# Nanobody substitutions against a bacterial isomerase

The target is 5-carboxymethyl-2-hydroxymuconate isomerase from Alcaligenaceae, or possibly one domain of it. The site is an alanine-rich, largely nonpolar surface formed by two helical stretches and their neighbouring loops.

Target sequence: MPVIKAFVSSPLLADAPLAALGAATERACVDLLGAQAAQVQMVVVAAHAVPRGCPVYLEVQFRRNERRGAEVVARFMDVMEGALDACFGAVPRIRCFSEDQDFLHARN

Starting nanobody, 115 residues: QLQLVESGGGLVQAGGSMRLSCAASRNIINNFMGWHRQAPGKQRELVAKIFGKIGNYADSVKGRFTISRDNTKNTVYLQMNSLKVEDTAVYYCAAFSLGELATYWGQGTQVTVSS

A model of the two together, with the target as the first chain:
């Protein structure tokens, strides 16, 4: 189950097309990561970034498997960079954590 | 494949105005649309982008350029006012398609601002 957290500086959230972003994120997880659509979760969090850094930060966690090698993850990050830049108008900082099956514990 | 065709470029004097158009080969309602430019010897840079009614602009063009779209005509516009010689470049239309998770580029239109 891919978990996607987008931390976005509060001013950038005004009038942002979050439904469209969510749809793009779901399709990227399904098409690139091989996820089931019903198991994709995206959360957009309004943030007050204290450091003068990137106003958009994306953090993604998913189970590592044979379909999710380095090249696929790089392609996924390329797609998400395009979508977030288009949605919020800022190039995001992206971190993907591909977890070994023994390190990802889930309920529900 | 989404095809993008720019038009409206040409020669204009500094201080003048010009409107660029980008005609899309199909519906652009689920697309993030934008304009980029590339001056000779420089890297391509973002000028403006739009999704829905909300536009974003590079600092160098804020207050002078306006991006807009007409979804019924599948067309995106860039209104350029108070043009400067440094605005001289090839202007490219770009789209990021949510449905295809892909970026598409037009062939470009030359804008030349003379002093």
């Amino acid at each position: 189950m891919p978990v996607i957290k987008a931390f976005v500086s509060s001013p950038l959230l005004a009038d942002a097309p979050l439904a469209a972003l969510g749809a793009a994120t779901e399709r990227a997880c399904v098409d690139l990561l091989g996820a089931q659509a019903a198991q994709v979760q995206m959360v957009v969090v309004a943030a007050h970034a204290v450091p003068r850094g990137c106003p958009v930060y994306l953090e993604v966690q998913f189970r590592r498997n044979e379909r999710r090698g380095a090249e696929v993850v790089a392609r996924f990050m390329d797609v998400m960079e395009g979508a977030l830049d288009a949605c919020f108008g800022a190039v995001p900082r992206i971190r993907c954590f591909s977890e070994d099956q023994d390190f990802l514990h889930a309920r529900n | 494949q989404l095809q993008l065709v720019e038009s409206g470029g040409g020669l204009v004097q500094a201080g003048g105005s010009m409107r660029l158009s980008c005609a899309a080969s199909r519906n652009i309602i689920n697309n993030f649309m934008g304009w980029h430019r590339q001056a000779p010897g420089k890297q391509r840079e973002l000028v403006a982008k739009i999704f829905g009614k909300i536009g974003n602009y590079a600092d160098s063009v804020k207050g002078r350029f306006t991006i807009s779209r007409d979804n019924t005509k599948n067309t995106v516009y860039l209104q350029m006012n108070s043009l400067k010689v440094e605005d001289t470049a090839v202007y490219y239309c770009a789209a990021f398609s949510l449905g295809e998770l892909a970026t598409y580029w037009g062939q470009g239109t030359q804008v030349t601002v003379s002093s």

Numbering runs sequentially along each chain and follows no antibody scheme. On the target, one side of the site runs from the loop at D15 and P17 into a helix bearing A20, A24 and R27; the other runs from V79 to G89. The nanobody faces it with F32 in CDR1, K49, F51 and I54 in CDR2, and F96, L98 and L101 in CDR3.

All structures and binding effects here are computed rather than measured, and may be mistaken. Each variant is made from and compared with the baseline, the best design so far.

## 1. F96L/L98D

Does F96L/L98D make the nanobody a weaker binder?

Yes, it is predicted to be weaker. In the baseline's CDR3, F96 rests on target G82 and A83, while L98 covers target A20 and A24. The variant cannot be placed reliably. Removing a ring and putting a charge beside alanines could both be costly, but the effects are not separable here.

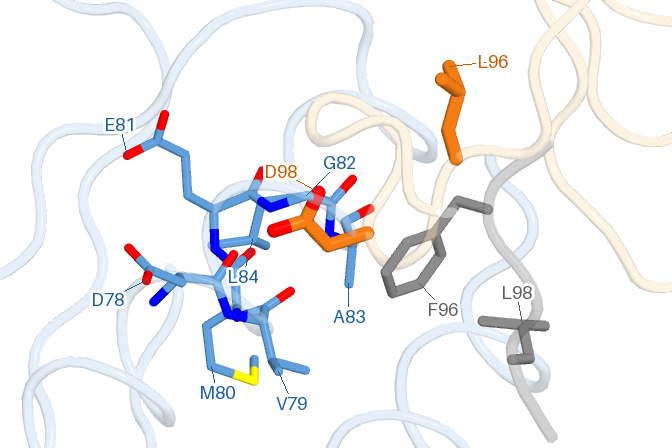
F96L/L98D laid onto the baseline pose near target V79, G82 and A83, with old side chains gray, new ones orange and target residues blue. Each close-up shows one of several predicted models, with close polar atoms joined by dashes; only those that persist from model to model count as bonds in the text.

## 2. F32L/K49E

Will the target be bound less tightly after F32L/K49E?

Yes, less tightly, according to the prediction. Binder F32 lies against target P17, A86 and C87, and binder K49 forms a salt bridge with target D85. No dependable pose emerges for the variant. Leucine offers less surface and glutamate might repel D85, so either could be responsible.

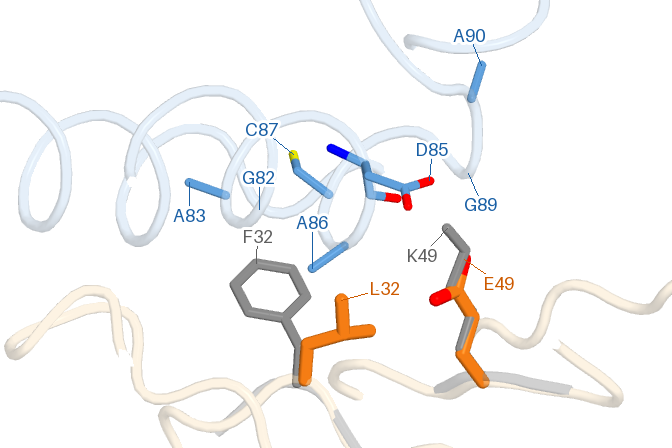
F32L/K49E laid onto the baseline pose beside target D85, A86, C87 and G89.

## 3. F32Y/F51R

What is the verdict on F32Y/F51R?

It is predicted to be detrimental. Both binder phenylalanines touch target P17, and F51 also reaches target A20. The variant's placement is uncertain, but both substitutions bring polar groups to a nonpolar patch, where shedding water would probably go unrewarded.

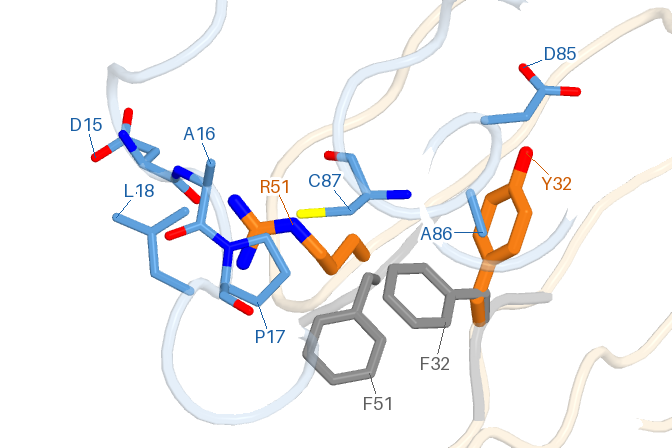
F32Y/F51R laid onto the baseline pose near target D15, P17, A86 and C87.

## 4. G99D

Is it true that G99D leaves binding unaffected?

No, binding is expected to rise. G99 in CDR3 only grazes target R27, whereas D99 hydrogen-bonds to it through the binder's backbone. Aspartate may steady the loop, being less flexible than glycine, and its negative charge suits a nearby arginine. G99D joins the baseline.

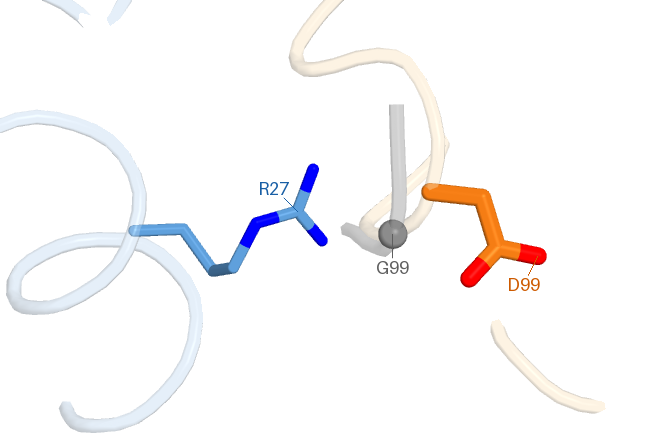
G99D beside target R27.

## 5. L101Y

What does L101Y do to affinity for the target?

It lowers predicted affinity sharply. L101 in CDR3 spans both helical stretches, touching target A24, R27, A28 and V79. With tyrosine there is no trustworthy pose. A longer, rigid side chain ending in a hydroxyl probably fits poorly in the space that leucine fills.

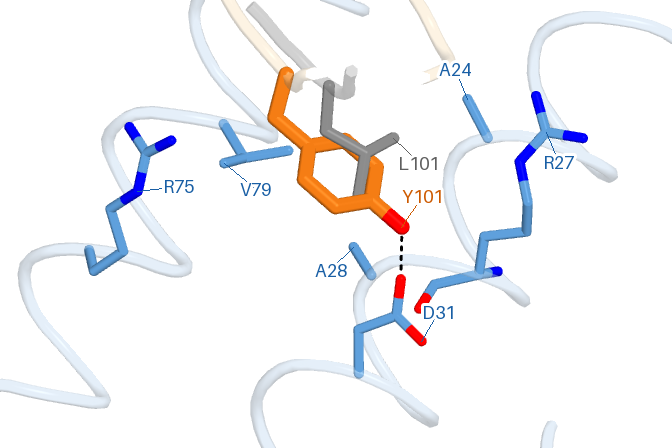
L101Y among target A24, R27, A28, D31 and V79.

## 6. D99F

Is the nanobody a weaker binder with D99F?

Yes, it is modelled as far weaker. Binder D99 makes the backbone hydrogen bond to target R27, and the variant is too uncertainly placed to show what becomes of it. A bulky, uncharged ring plausibly suits this spot much less than a small acid.

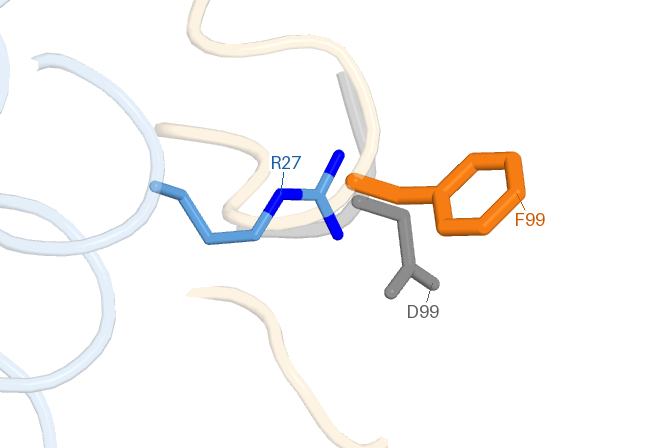
D99F beside target R27.

## 7. K49F/I54Q

Is the target held less tightly after K49F/I54Q?

Yes, the computed hold is much looser. In the current baseline, binder K49 hydrogen-bonds to the backbone of target C87 and leans on F88, while binder I54 touches target D15. The variant has no reliable placement. Phenylalanine cannot donate lysine's side-chain hydrogen bond, and glutamine replaces a branched hydrocarbon with a polar group; either may contribute.

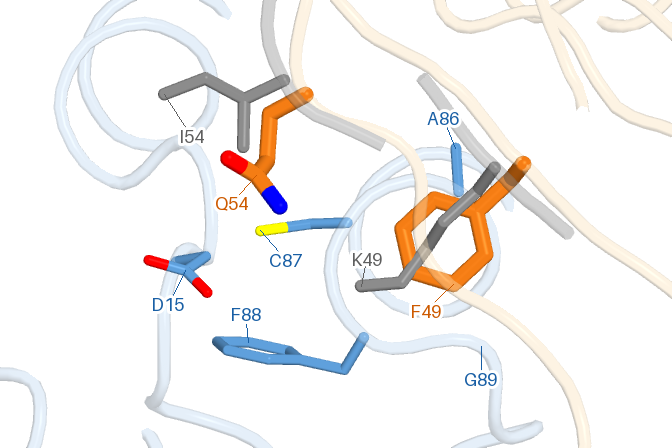
K49F/I54Q near target D15, C87 and F88.

## 8. F32Y/K49F

How should F32Y/K49F be judged?

It is strongly detrimental in the prediction. Binder F32 now contacts target P17, A20, A86 and C87, a setting that may leave no room for a hydroxyl. K49F again removes the amine that bonds to target C87. No convincing pose results, and since neither substitution appears alone, the blame cannot be divided.

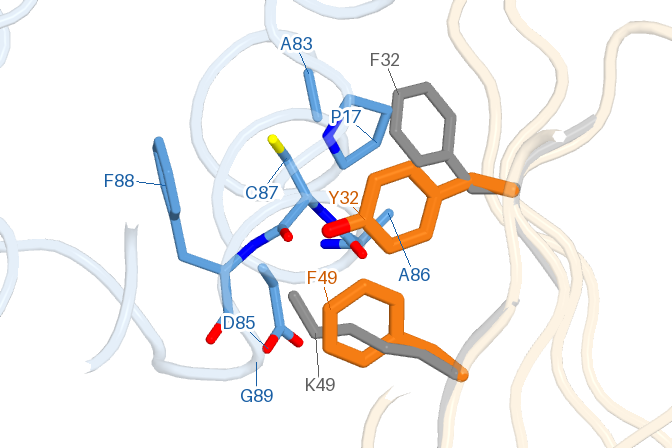
F32Y/K49F laid onto the baseline pose near target P17, A86, C87 and F88.

## 9. L98Y

Would binding stay the same with L98Y?

No, predicted binding drops steeply. Binder L98 lies over target A20 and A24, and its backbone hydrogen-bonds to target R27. The tyrosine variant yields no dependable contacts. Its ring may be too large for this helix face, and alanine side chains offer its hydroxyl no partner.

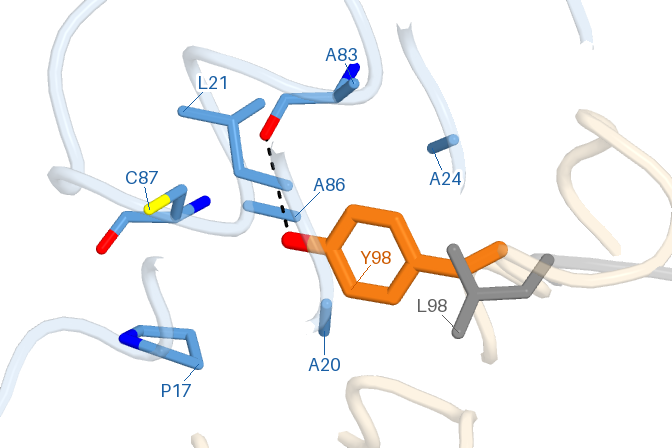
L98Y near target P17, A20, L21 and A24.

## 10. D99M

How does D99M change affinity?

It lowers the computed affinity. Binder M99 keeps the backbone hydrogen bond to target R27, so that bond alone cannot explain aspartate's advantage. Charge is the likelier reason, since glycine, phenylalanine and methionine are all neutral and all fare worse here.

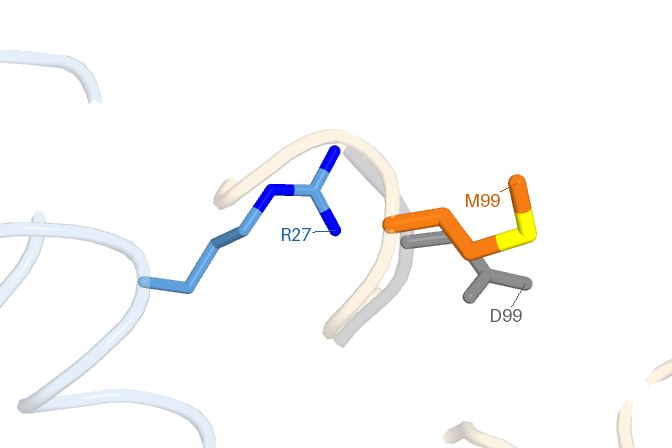
D99M beside target R27.

## 11. L98F

Might L98F make this a weaker binder?

Yes, weaker binding is predicted. Binder F98 retains leucine's contacts with target A20, A24 and R27, but binder L101 loses touch with target A24. The ring may disturb the packing of its neighbour. Together with L98Y, this suggests that aromatic bulk is a poor fit at this position.

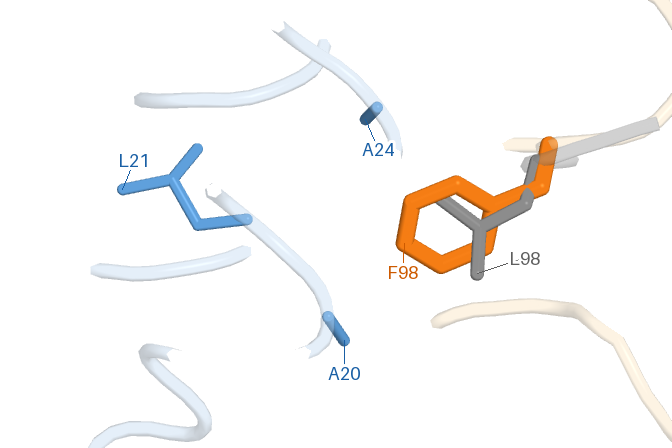
L98F against target A20, L21 and A24.

## 12. N56G

Will N56G loosen the hold on the target?

No, the target is predicted to be bound far more tightly. N56 in CDR2 hydrogen-bonds to the backbone of target A14, while G56 merely brushes target D15. Binder I54 gains a contact with target P17, although binder L98 and L101 lose packing against target A24.

Those exchanges alone do not explain so large a gain. Glycine may allow a backbone shape that seats CDR2 better against the target's loop. N56G is carried forward.

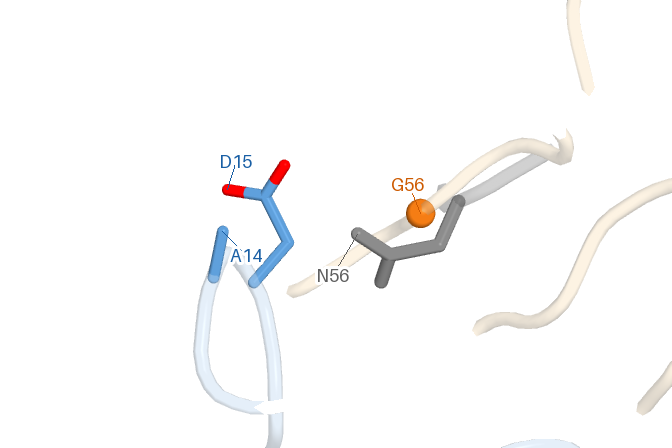
N56G beside target A14 and D15.

## 13. F32L

What is the verdict on F32L alone?

It is computed to be highly detrimental. Binder F32 links target P17 and A20 on one side of the site with A86 and C87 on the other, whereas leucine reaches only target D85 and A86. The pose shifts: binder K49 trades its bond to target C87 for a salt bridge with D85, and framework L46 leaves target G89. The ring appears to hold the nanobody in register.

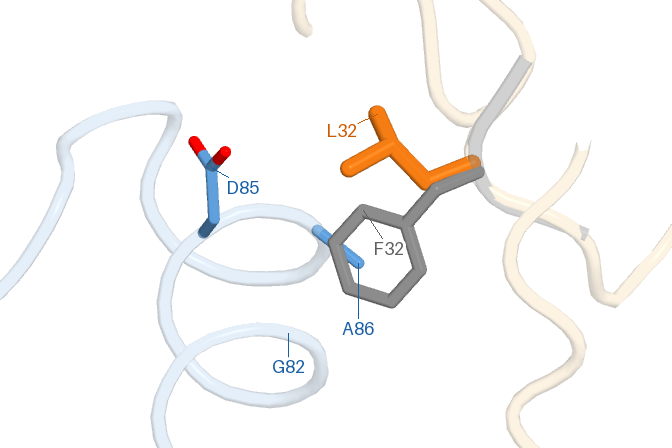
F32L near target G82, D85 and A86, with the old binder laid onto the new pose.

## 14. T103N

Is it true that T103N makes no difference to binding?

No, modelled binding falls a long way. Both threonine and asparagine at this CDR3 position scarcely reach target G82. Binder L98 regains target A24, while binder L46 loses target G89. The contacts leave the size of the loss unexplained; branched threonine may help support the loop's shape.

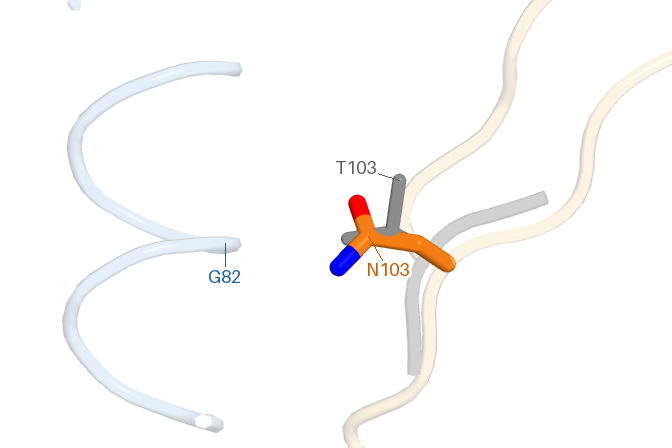
T103N beside target G82.

## 15. G55A/L98I

What does G55A/L98I do to affinity?

It raises predicted affinity. Binder position 55 in CDR2 only skims target D15, before and after. In this baseline, binder L98 offers just a backbone hydrogen bond to target R27, while I98 instead nestles against target A20, A23 and A24. Binder D99 also gains a salt bridge with R27, though binder F96 loses target A86.

Isoleucine branches closer to the backbone, which may suit the alanine surface, but A55 could also matter by stiffening CDR2. Both substitutions enter the baseline.

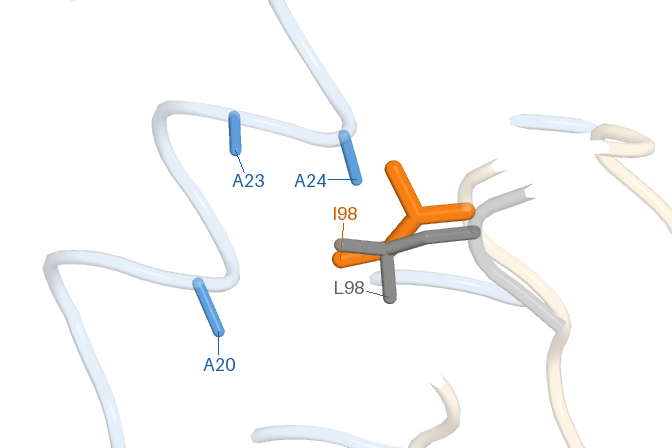
L98I against target A20, A23 and A24.

## 16. F51L

Does F51L give a weaker binder?

Yes, a much weaker one is predicted. Binder L51 still touches target P17 and A20, as phenylalanine does, but binder K49 loses a hydrogen bond to the backbone of target D15. The broad ring probably covers proline better and may help position the rest of CDR2.

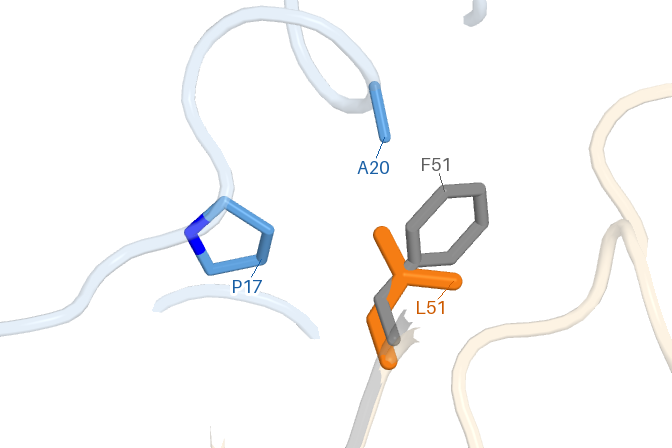
F51L against target P17 and A20.

## 17. F96L

Will the target be bound less tightly with F96L alone?

Yes, far less tightly in the prediction. Binder F96 spreads across target V79, G82 and A83, while L96 keeps only G82. The bond from binder K49 to target D15 also disappears. Glycine leaves a shallow opening on a helix, which a flat ring likely fills better than leucine.

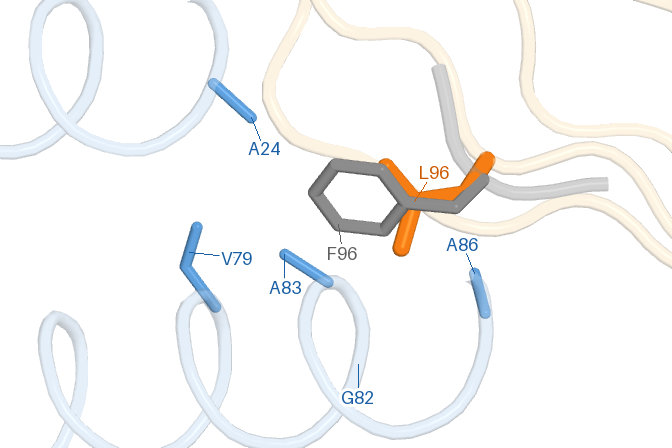
F96L near target V79, G82, A83 and A86.

## 18. K49I

What happens to affinity with K49I?

It is expected to fall. Binder K49 hydrogen-bonds to the backbones of target D15 and C87. Isoleucine keeps the packing against C87 but makes neither bond, and a new contact between binder F32 and target L21 does not compensate. Lysine's value seems to lie in its reach and its amine, so it stays.

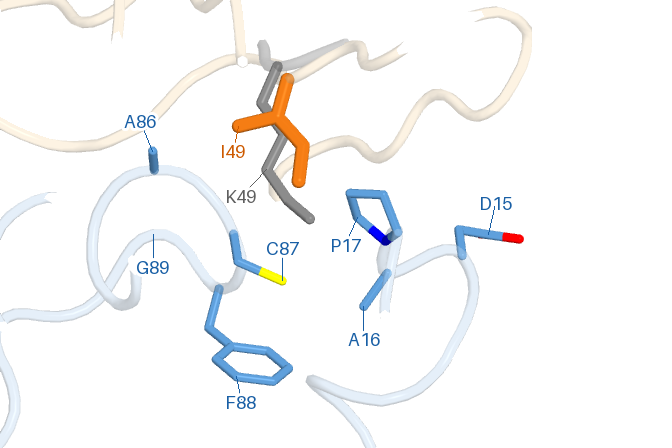
K49I near target D15, P17, C87 and F88.

## What this target wants from a binder

The best design is variant 15, which carries G55A/N56G/L98I/G99D. It is predicted to bind far better than the start, and its interface is modelled with confidence.

Final sequence: QLQLVESGGGLVQAGGSMRLSCAASRNIINNFMGWHRQAPGKQRELVAKIFGKIAGYADSVKGRFTISRDNTKNTVYLQMNSLKVEDTAVYYCAAFSIDELATYWGQGTQVTVSS

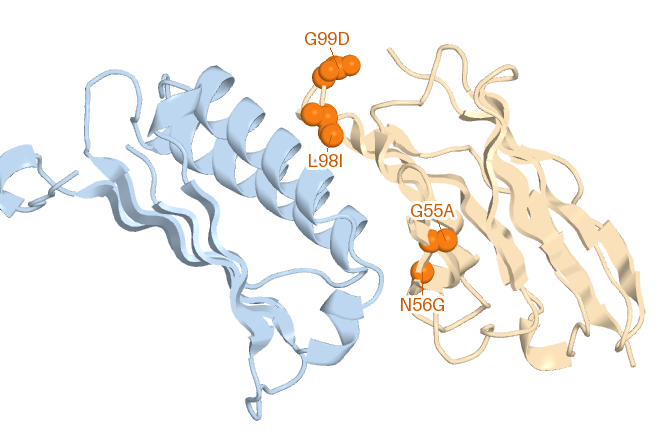
The whole final complex, with the target pale blue, the binder pale orange and side chains that differ from the start as orange spheres.

The predictions favor a nonpolar core built on binder phenylalanines: F32 bridging the two sides of the site, F51 over target P17 and A20, and F96 over target V79, G82 and A83. Leucine is a poor replacement at each. Beside them, binder positions 98 and 101 do best with branched aliphatic side chains, with I98 on the target's alanines and L101 between the helices.

The favored polar contacts come from binder K49, which reaches the target backbone at D15 and C87, and binder D99, which pairs with target R27. Binder I54 adds packing on the target's loop, though its role is never isolated. Glycine at binder position 56 and threonine at 103 are both strongly preferred to asparagine despite little direct contact, perhaps through loop shape.

On the binder, the predictions argue against shrinking the core rings or making them polar, placing aromatics at 98 or 101, and replacing the charged side chains at 49 and 99 with nonpolar ones.